# Reading an Interface, One Replacement at a Time: A Minibinder on an NTF2-Family Protein

## The starting design and how it sits

The target is a nuclear transport factor 2 family protein from an unclassified Paraburkholderia. Proteins of this family typically fold into a cone that encloses a pocket.

Target sequence: MSEATAICELATRFFDAIETGNVQDVEACFSHDAVVWHNFDDLEQHWTKIVPTLAGMIERISDRRYSNRRLVPFSGGFVQQHLLSGVRKDGVRVSLTAALIAEVKDNRITRIDEYIDSAQIPAFLVQV

The binder is a minibinder of 63 residues, built from three helices and a short C-terminal tail.

Starting design: SSPQDAWAALSEDDKARVWDIVREHGDSGDVDAFLAALTEFANGDPEQGRHIYRSLMRDFFSQ

Predicted complex (target, then binder):
């Protein structure tokens, strides 16, 4: 299996796990020291700090879909652009666009830099 | 306080006011109006308004 094919399979597993709500499969994609950075807070956090936030989103936002996936592997990582959508507990469908750059070593994600259209995030936070 | 702590540092009454801002502006797609409302909440300090937003996103989905 080529490096590019293995990286694409890892990326697909990662986002598919979020769609299905399988937090254990998300955790399994990270290396021990993996960090995640987001453009909106400019903060590197160990993945163990990010997974509870992701689990909270999974609990509150149903029917999650990563659509329009444009996945491009490179040596040691991948880029993906996508639309993330889901349904709030009040039934409203919300979406955001994002692009991320991931570093990969030994078939594990070692870093994610994620750029989110932060104008779209408040709709995800609305509570009824 | 640090940007990471801005939401957590708010009183329960102040958190309720921020949730009203989110309910009022969250569905509009008008980020300028949303950030302007947070700036007004933060007594005209736009940096503090942004800190509240950033820490709210992180803390909202945590246990």
């Amino acid at each position: 299996m080529s490096e590019a094919t293995a990286i694409c399979e890892l990326a697909t597993r990662f986002f598919d796990a979020i769609e299905t709500g399988n937090v254990q499969d998300v955790e399994a994609c990270f290396s021990h020291d993996a960090v995640v950075w987001h453009n909106f807070d400019d903060l590197e956090q160990h993945w163990t700090k990010i997974v509870p936030t992701l689990a909270g989103m999974i609990e509150r936002i149903s029917d999650r879909r990563y659509s329009n996936r444009r996945l491009v592997p490179f040596s040691g990582g991948f880029v993906q652009q996508h639309l993330l959508s889901g349904v709030r507990k009040d039934g409203v469908r919300v979406s955001l666009t994002a692009a991320l750059i991931a570093e990969v070593k030994d078939n594990r994600i070692t870093r994610i830099d994620e750029y989110i259209d932060s104008a779209q995030i408040p709709a995800f936070l609305v509570q009824v | 306080s640090s940007p990471q702590d801005a939401w957590a540092a708010l009183s329960e009454d102040d958190k309720a006011r921020v949730w009203d801002i989110v309910r009022e502006h969250g569905d509009s797609g008008d980020v300028d109006a949303f950030l302007a409302a947070l700036t007004e909440f933060a007594n005209g300090d736009p940096e503090q308004g942004r800190h509240i937003y950033r820490s709210l996103m992180r803390d909202f989905f945590s246990q």

Both the poses and the binding changes discussed here are computed: each change reflects how a structure prediction model rates the variant's interface, and nothing has been measured.

How does the starting design sit? Helix 3 does much of the work. Its Leu56 and Phe60 lie on the target's Leu125, its Met57 on the target's Phe40 and Ile121, and its Arg54 and Arg58 reach the target's Phe40, Asp41 and Gln45. Just beyond, Phe61 nestles among the target's Thr53, Gly56, Met57 and Arg60. Helix 2 offers Val31 to the target's Ala119 and Phe34 to Pro122. Helix 1 brings Trp19 and Val22 to the target's C-terminal strand and loop, and next to it Asp27 forms a salt bridge with the target's Arg88. This design is our first baseline; a variant replaces it only when it is predicted to bind better.

## Helices 3 and 2 against a greasy surface

Problem: Leu56, on helix 3, packs against the target's Leu125. Would aspartate in place of Leu56 tighten or loosen the grip on the target?

Solution: Loosen it, by a large predicted margin. The model cannot place this variant with confidence, so there are no new contacts to read. The likely reason is charge: aspartate brings a negative charge to a spot where leucine met leucine. The baseline stays as it is.

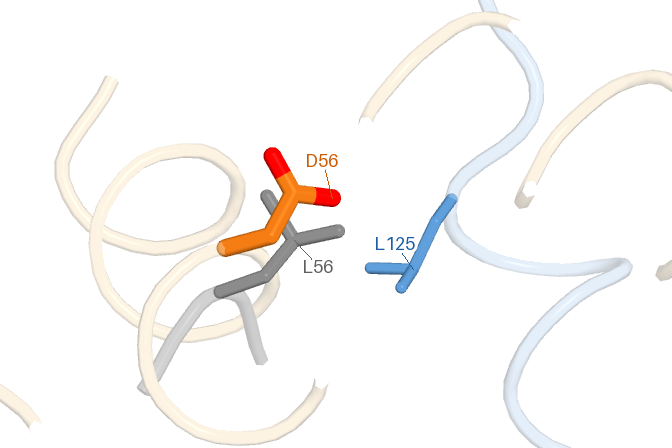
Aspartate in place of Leu56, laid onto the earlier design's pose, with the old side chain gray, the new one orange and the target's Leu125 blue. Here and below, any dashes link polar atoms that lie close in one sampled model; the discussion ignores those that don't recur across predictions.

Problem: One turn further along helix 3, Phe60 also rests on the target's Leu125. Tyrosine differs from phenylalanine by a single hydroxyl. Is tyrosine in place of Phe60 likely to make the binder stickier toward the target?

Solution: No, it is predicted to be plainly less sticky. Again the pose is too uncertain to show what Tyr60 touches. The added polar hydroxyl is probably unwelcome beside Leu125, though that is an inference from chemistry, not from a contact we can see. The baseline is unchanged.

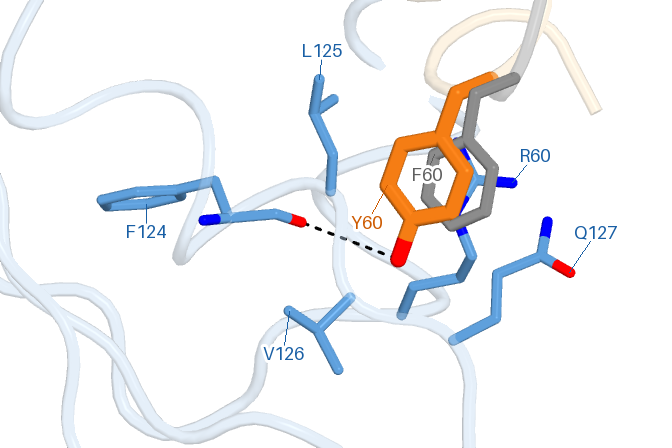
Tyrosine in place of Phe60, near the target's Arg60, Phe124, Leu125, Val126 and Gln127.

Problem: On helix 2, Val31 packs on the target's Ala119 and Phe34 on its Pro122. This variant carries two replacements, leucine in place of Val31 and tryptophan in place of Phe34. I'd be much obliged if you could tell me whether the pair improves the affinity of this binder for the target.

Solution: No, the predicted affinity drops, and clearly so. Neither new side chain has a position we can trust. Both are bulkier than what they replace, so crowding is a fair suspicion, but the two were never tried apart and we cannot say which one does the harm. The baseline keeps Val31 and Phe34.

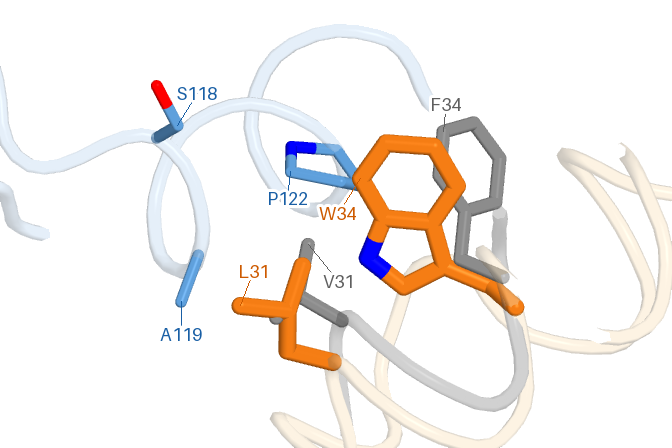
Leucine in place of Val31 and tryptophan in place of Phe34, near the target's Ser118, Ala119 and Pro122.

## The C-terminal tail and helix 1

Problem: Phe61 begins the tail after helix 3 and packs on the target's Thr53, Gly56, Met57 and Arg60. Would tyrosine in place of Phe61 tighten or loosen the grip on the target?

Solution: Loosen it, the model expects, by a plain margin. The predicted pose is not firm enough to assign contacts to Tyr61. Since the ring is kept and only a hydroxyl is added, the extra polarity is the likely culprit. The baseline does not move.

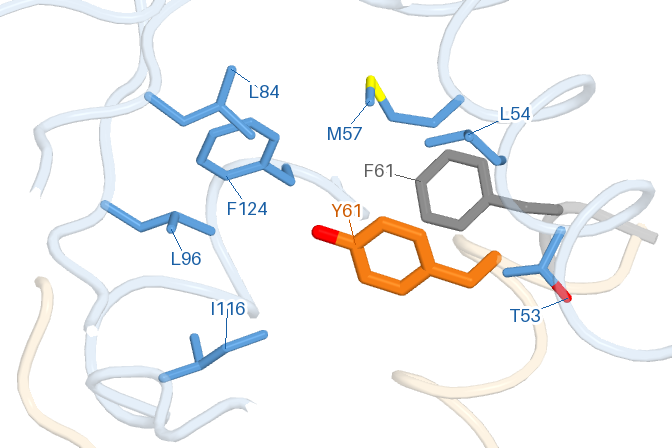
Tyrosine in place of Phe61, laid onto the earlier design's pose, near target residues including Leu54, Met57, Leu84, Leu96 and Phe124.

Problem: Trp19, on helix 1, packs on the target's Gln127, in the loop at its C-terminal end. Is leucine in place of Trp19 likely to make the binder stickier toward the target?

Solution: Yes, it is predicted to be stickier, by a plain margin. Leu19 still packs on Gln127, and new contacts appear elsewhere: the side chain of Arg23 hydrogen-bonds to the backbone of Gln127, Arg58 packs on the target's Leu43, and Ser62 packs on its Pro52. Perhaps the smaller side chain lets the binder settle a little differently. This variant becomes the baseline, so Leu19 is carried forward.

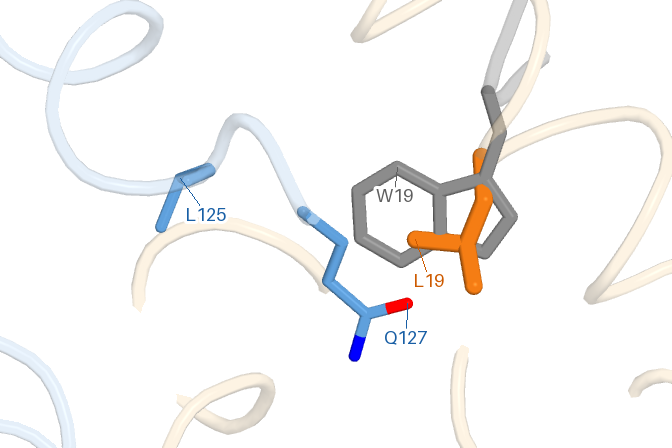
Leucine in place of Trp19, near the target's Leu125 and Gln127.

## Two snug positions: Leu56 and Asp27

Problem: Back to Leu56 and its partner, the target's Leu125. Isoleucine has the same number of atoms and is just as nonpolar, but it branches closer to the backbone. I'd be much obliged if you could tell me whether isoleucine in place of Leu56 improves the affinity of this binder for the target.

Solution: No, the predicted affinity drops plainly. Ile56 makes only marginal contact with Leu125. With size and polarity matched, shape is the likely difference: this spot seems to need leucine's reach. The baseline keeps Leu56.

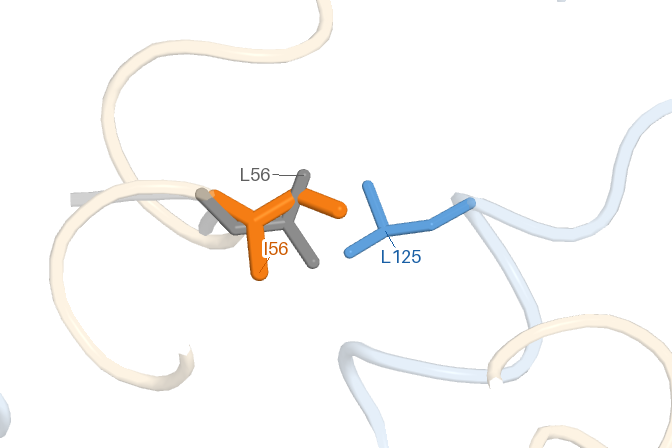
Isoleucine in place of Leu56, near the target's Leu125.

Problem: Asp27, in the loop after helix 1, forms a salt bridge with the target's Arg88. Glutamate carries the same charge on a longer side chain. Would glutamate in place of Asp27 tighten or loosen the grip on the target?

Solution: Loosen it, and by a large margin, according to the prediction. No dependable pose comes back, so we cannot see where Glu27 points. The charge is unchanged, which leaves the added length as the likely trouble. The baseline keeps Asp27.

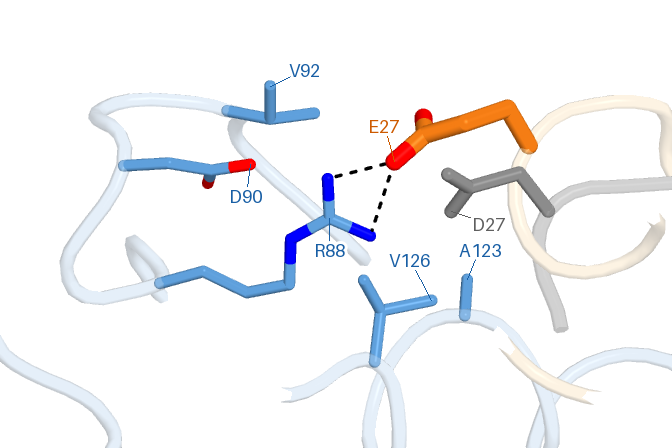
Glutamate in place of Asp27, near the target's Arg88, Asp90, Val92, Ala123 and Val126.

## The binder's C-terminus and the end of helix 3

Problem: Gln63 is the binder's final residue, and in the baseline it has no steady contact with the target. Is leucine in place of Gln63 likely to make the binder stickier toward the target?

Solution: Yes, much stickier, the model predicts. Leu63 packs on the target's Phe14, Val36, Leu54 and Ile112, while its backbone hydrogen-bonds to Tyr66 and Glu114. Its neighbors shift too. Phe60 gains a backbone hydrogen bond to the target's Arg60 but leaves Gln127; Phe61 moves onto Leu84 and Leu96 and off Thr53; and Tyr53 loses its side-chain hydrogen bond to the backbone of Ser118. A greasy side chain among greasy neighbors is the likely source of the gain. Leu63 joins Leu19 in the new baseline.

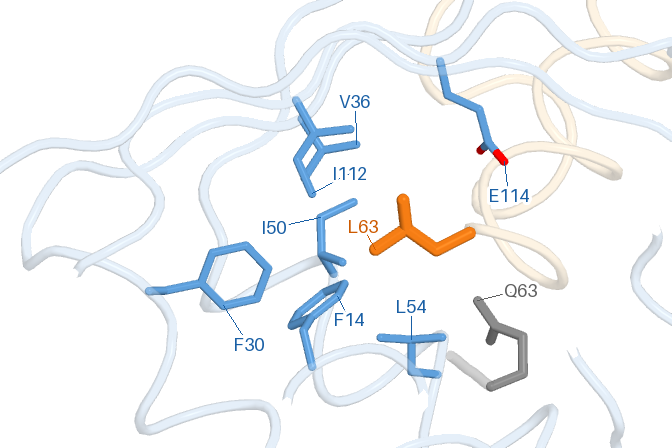
Leucine in place of Gln63, with the old binder laid onto the new pose, near the target's Phe14, Phe30, Val36, Ile50, Leu54, Ile112 and Glu114.

Problem: Two replacements on helix 3 now come together: leucine in place of Met57, which packs on the target's Phe40 and Ile121, and methionine in place of Phe60, which packs on Arg60 and Leu125 and hydrogen-bonds to Arg60 through its backbone. I'd be much obliged if you could tell me whether the pair improves the affinity of this binder for the target.

Solution: Yes, the predicted affinity improves, by a plain margin. Leu57 holds on to Phe40 and Ile121. Met60 keeps the backbone hydrogen bond and Leu125, though it no longer packs on Arg60. Nearby, the binder's Arg58 now packs on the target's Phe40 and Asp41. Both new side chains remain nonpolar, which likely suits these sites, but the credit cannot be divided between them. Leu57 and Met60 both enter the baseline.

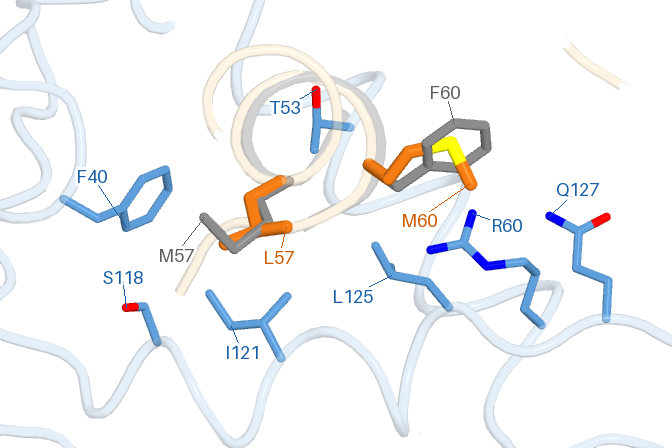
Leucine in place of Met57 and methionine in place of Phe60, near target residues including Phe40, Arg60, Ile121 and Leu125.

Problem: Arg54 packs on the target's Asp41, and Phe61 now sits among its Met57, Leu84, Leu96, Ile116, Ile121 and Phe124. Would methionine in place of Arg54, together with leucine in place of Phe61, tighten or loosen the grip on the target?

Solution: Neither, likely; the prediction is about level. Met54 still packs on Asp41. Leu61 keeps Leu96, Ile121 and Phe124 but gives up Met57, Leu84 and Ile116. Met60 regains Arg60 and Leu63 reaches Glu114, while Arg58 leaves Asp41 and Ser62 leaves Ile50. Gains and losses may simply offset one another. The baseline keeps Arg54 and Phe61.

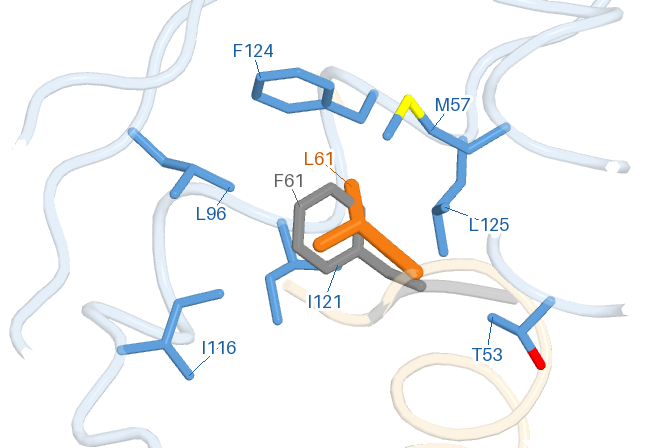
Leucine in place of Phe61, from the variant that also changes Arg54, near target residues including Met57, Leu96, Ile116, Ile121 and Phe124.

## Loop, tail and helix 1 together

Problem: Asp27 holds its salt bridge with the target's Arg88. Leu63 packs on Phe14, Leu54 and Ile112, with backbone hydrogen bonds to Tyr66 and Glu114. Is a variant with asparagine in place of Asp27 and proline in place of Leu63 likely to be stickier toward the target?

Solution: No, it is predicted to be far less sticky. Asn27 still hydrogen-bonds to Arg88, but Pro63 has no steady contact at all. Gln4 also leaves the target's Leu43, Arg58 leaves Phe40, and Phe61 leaves Leu84. The lost contacts at position 63 are the likelier cause, although this pair alone cannot prove it. The baseline stands.

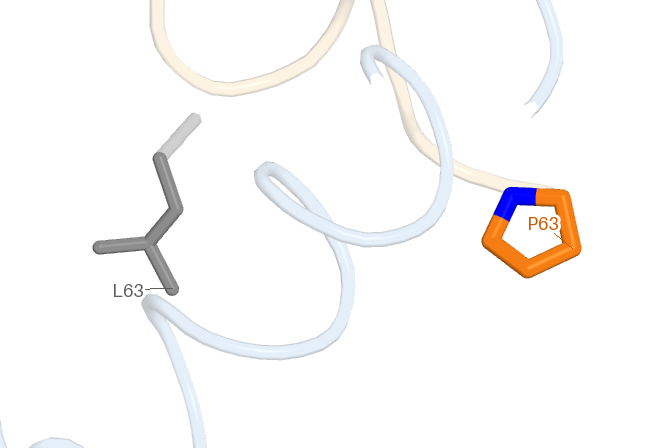
Proline in place of Leu63, with the old binder laid onto the new pose and no target residue close enough to be drawn.

Problem: Val22, on helix 1, packs on the target's Leu125 and Val126. I'd be much obliged if you could tell me whether alanine in place of Val22 improves the affinity of this binder for the target.

Solution: No, the predicted affinity drops plainly. Ala22 only grazes Val126 and no longer packs on Leu125; Arg23 picks up a contact with Val126, apparently without making good the loss. Alanine is probably too small to fill the space. The baseline keeps Val22.

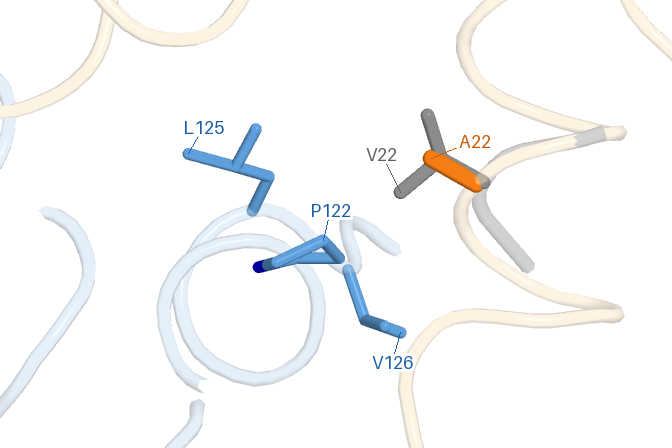
Alanine in place of Val22, near the target's Pro122, Leu125 and Val126.

Problem: The tail again, at two positions. Phe61 touches the target's Met57, Leu84, Leu96, Ile116, Ile121 and Phe124; Leu63 packs on Phe14, Leu54 and Ile112 and makes its two backbone hydrogen bonds. Would valine in place of Phe61, along with phenylalanine in place of Leu63, tighten or loosen the grip on the target?

Solution: Loosen it, the model predicts, by a plain margin. Yet Phe63 touches more than Leu63 did, adding Ile18, Phe30, Val36, Ile50 and Leu100, plus a backbone hydrogen bond to His82. Val61 keeps only Met57, Ile121 and Phe124. Met60 gains Arg60, while Arg58 loses Asp41 and Ser62 loses Ile50. The smaller Val61 may cost more than Phe63 earns, but the contacts do not settle it. The baseline keeps Phe61 and Leu63.

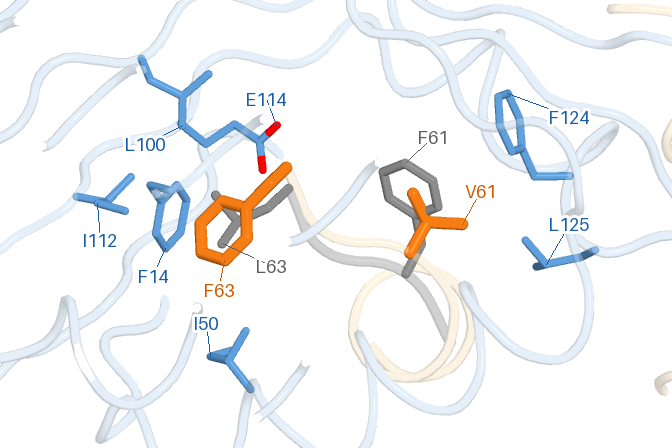
Valine in place of Phe61 and phenylalanine in place of Leu63, near target residues including Phe14, Ile50, Leu100, Ile112 and Phe124.

## Polar contacts and the tail's end

Problem: Asp27 and the target's Arg88 once more. Serine is short and polar but uncharged. Is serine in place of Asp27 likely to make the binder stickier toward the target?

Solution: No, stickiness is likely unchanged. Ser27 trades the salt bridge for a hydrogen bond to Arg88. A short polar side chain seems to be enough here, with or without the charge. As there is no gain, the baseline keeps Asp27.

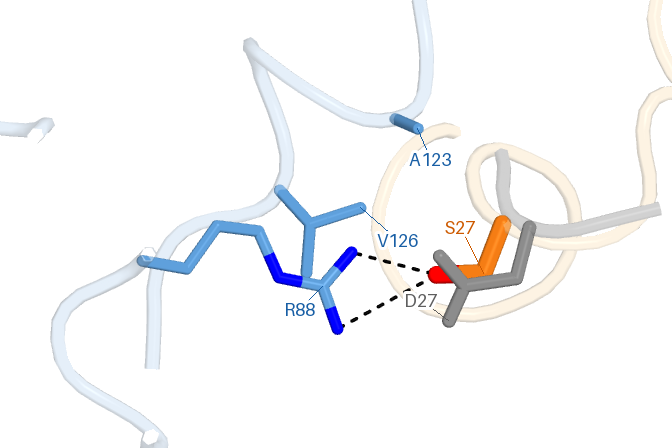
Serine in place of Asp27, near the target's Arg88, Ala123 and Val126.

Problem: The side chain of Arg23, on helix 1, hydrogen-bonds to the backbone of the target's Gln127. I'd be much obliged if you could tell me whether glutamate in place of Arg23, a full reversal of charge, improves the affinity of this binder for the target.

Solution: No, the predicted affinity is steady. Glu23 loses the hydrogen bond and brushes only lightly against Val126 and Gln127. The original bond therefore probably contributes little. The baseline keeps Arg23.

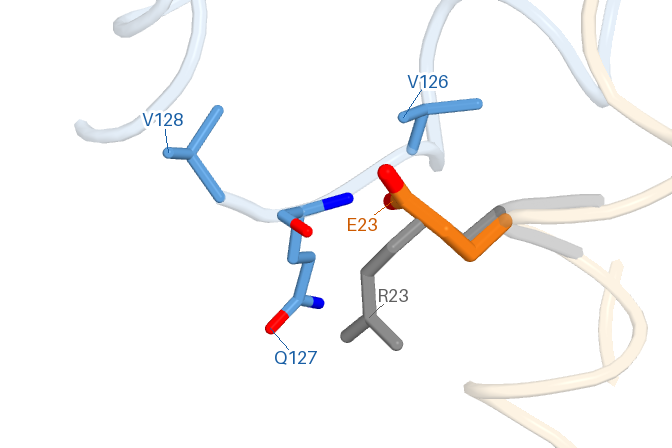
Glutamate in place of Arg23, near the target's Val126, Gln127 and Val128.

Problem: Leu63 packs on the target's Phe14, Leu54 and Ile112, and its backbone hydrogen-bonds to Tyr66 and Glu114. Would asparagine in place of Leu63 tighten or loosen the grip on the target?

Solution: Loosen it, by a large predicted margin. The pose is too unsure for any contact of Asn63 to be named. A polar side chain is likely a poor match for such nonpolar surroundings. The baseline keeps Leu63.

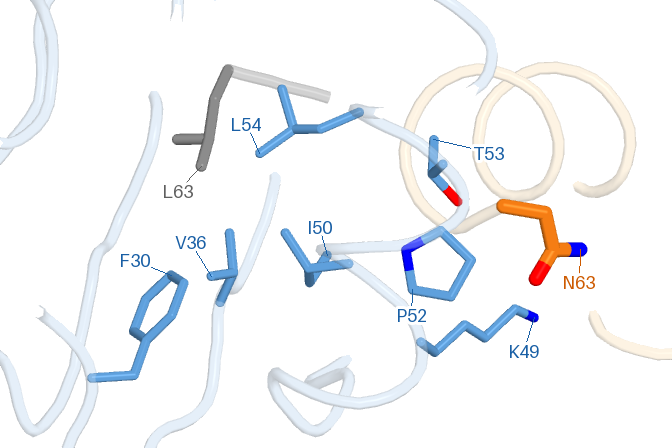
Asparagine in place of Leu63, laid onto the earlier design's pose, near target residues including Phe30, Val36, Ile50, Thr53 and Leu54.

## The design that stands at the end

The best design overall is the baseline with Leu19, Leu57, Met60 and Leu63. It is predicted to bind far better than the starting design, with a confidently modelled interface.

Final design: SSPQDAWAALSEDDKARVLDIVREHGDSGDVDAFLAALTEFANGDPEQGRHIYRSLLRDMFSL

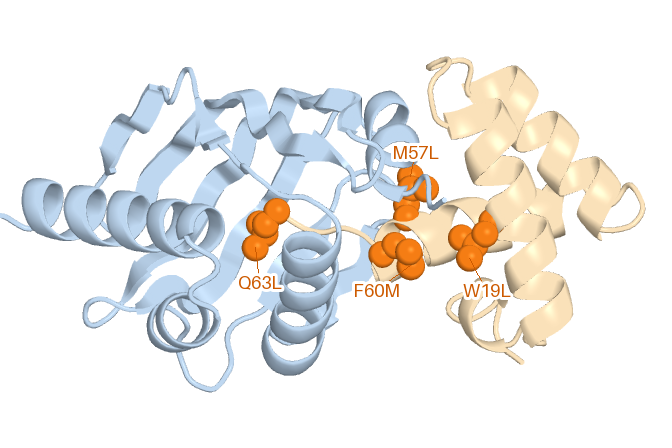
The whole final complex, with the target pale blue, the binder pale orange and the side chains that differ from the start shown as orange spheres.

## What this target wants from a binder

The predictions favor a nonpolar binder surface, fitted closely. At position 63 they favor leucine, set among the target's Phe14, Leu54 and Ile112; glutamine and asparagine fare much worse, as does proline in a paired variant. Phenylalanine there is unresolved, having been tried only alongside Val61.

Position 56 favors leucine against the target's Leu125, over both isoleucine and aspartate. Position 60 accepts phenylalanine or methionine but not tyrosine, and position 57 accepts methionine or leucine; the gain from Leu57 and Met60 is shared. Position 61 favors phenylalanine over tyrosine. Leucine there holds level when paired with Met54, and valine falls short when paired with Phe63.

On helix 1, the predictions favor valine over alanine at position 22 and leucine over tryptophan at position 19, while position 23 tolerates either charge. On helix 2, Val31 and Phe34 are best left alone, at least against the bulkier pair tried.

Facing the target's Arg88, position 27 favors a short polar side chain: aspartate and serine come out level, and glutamate does badly. What to avoid, then, is polarity among the greasy contacts, extra length at position 27, and the assumption that more contacts must mean a better binder.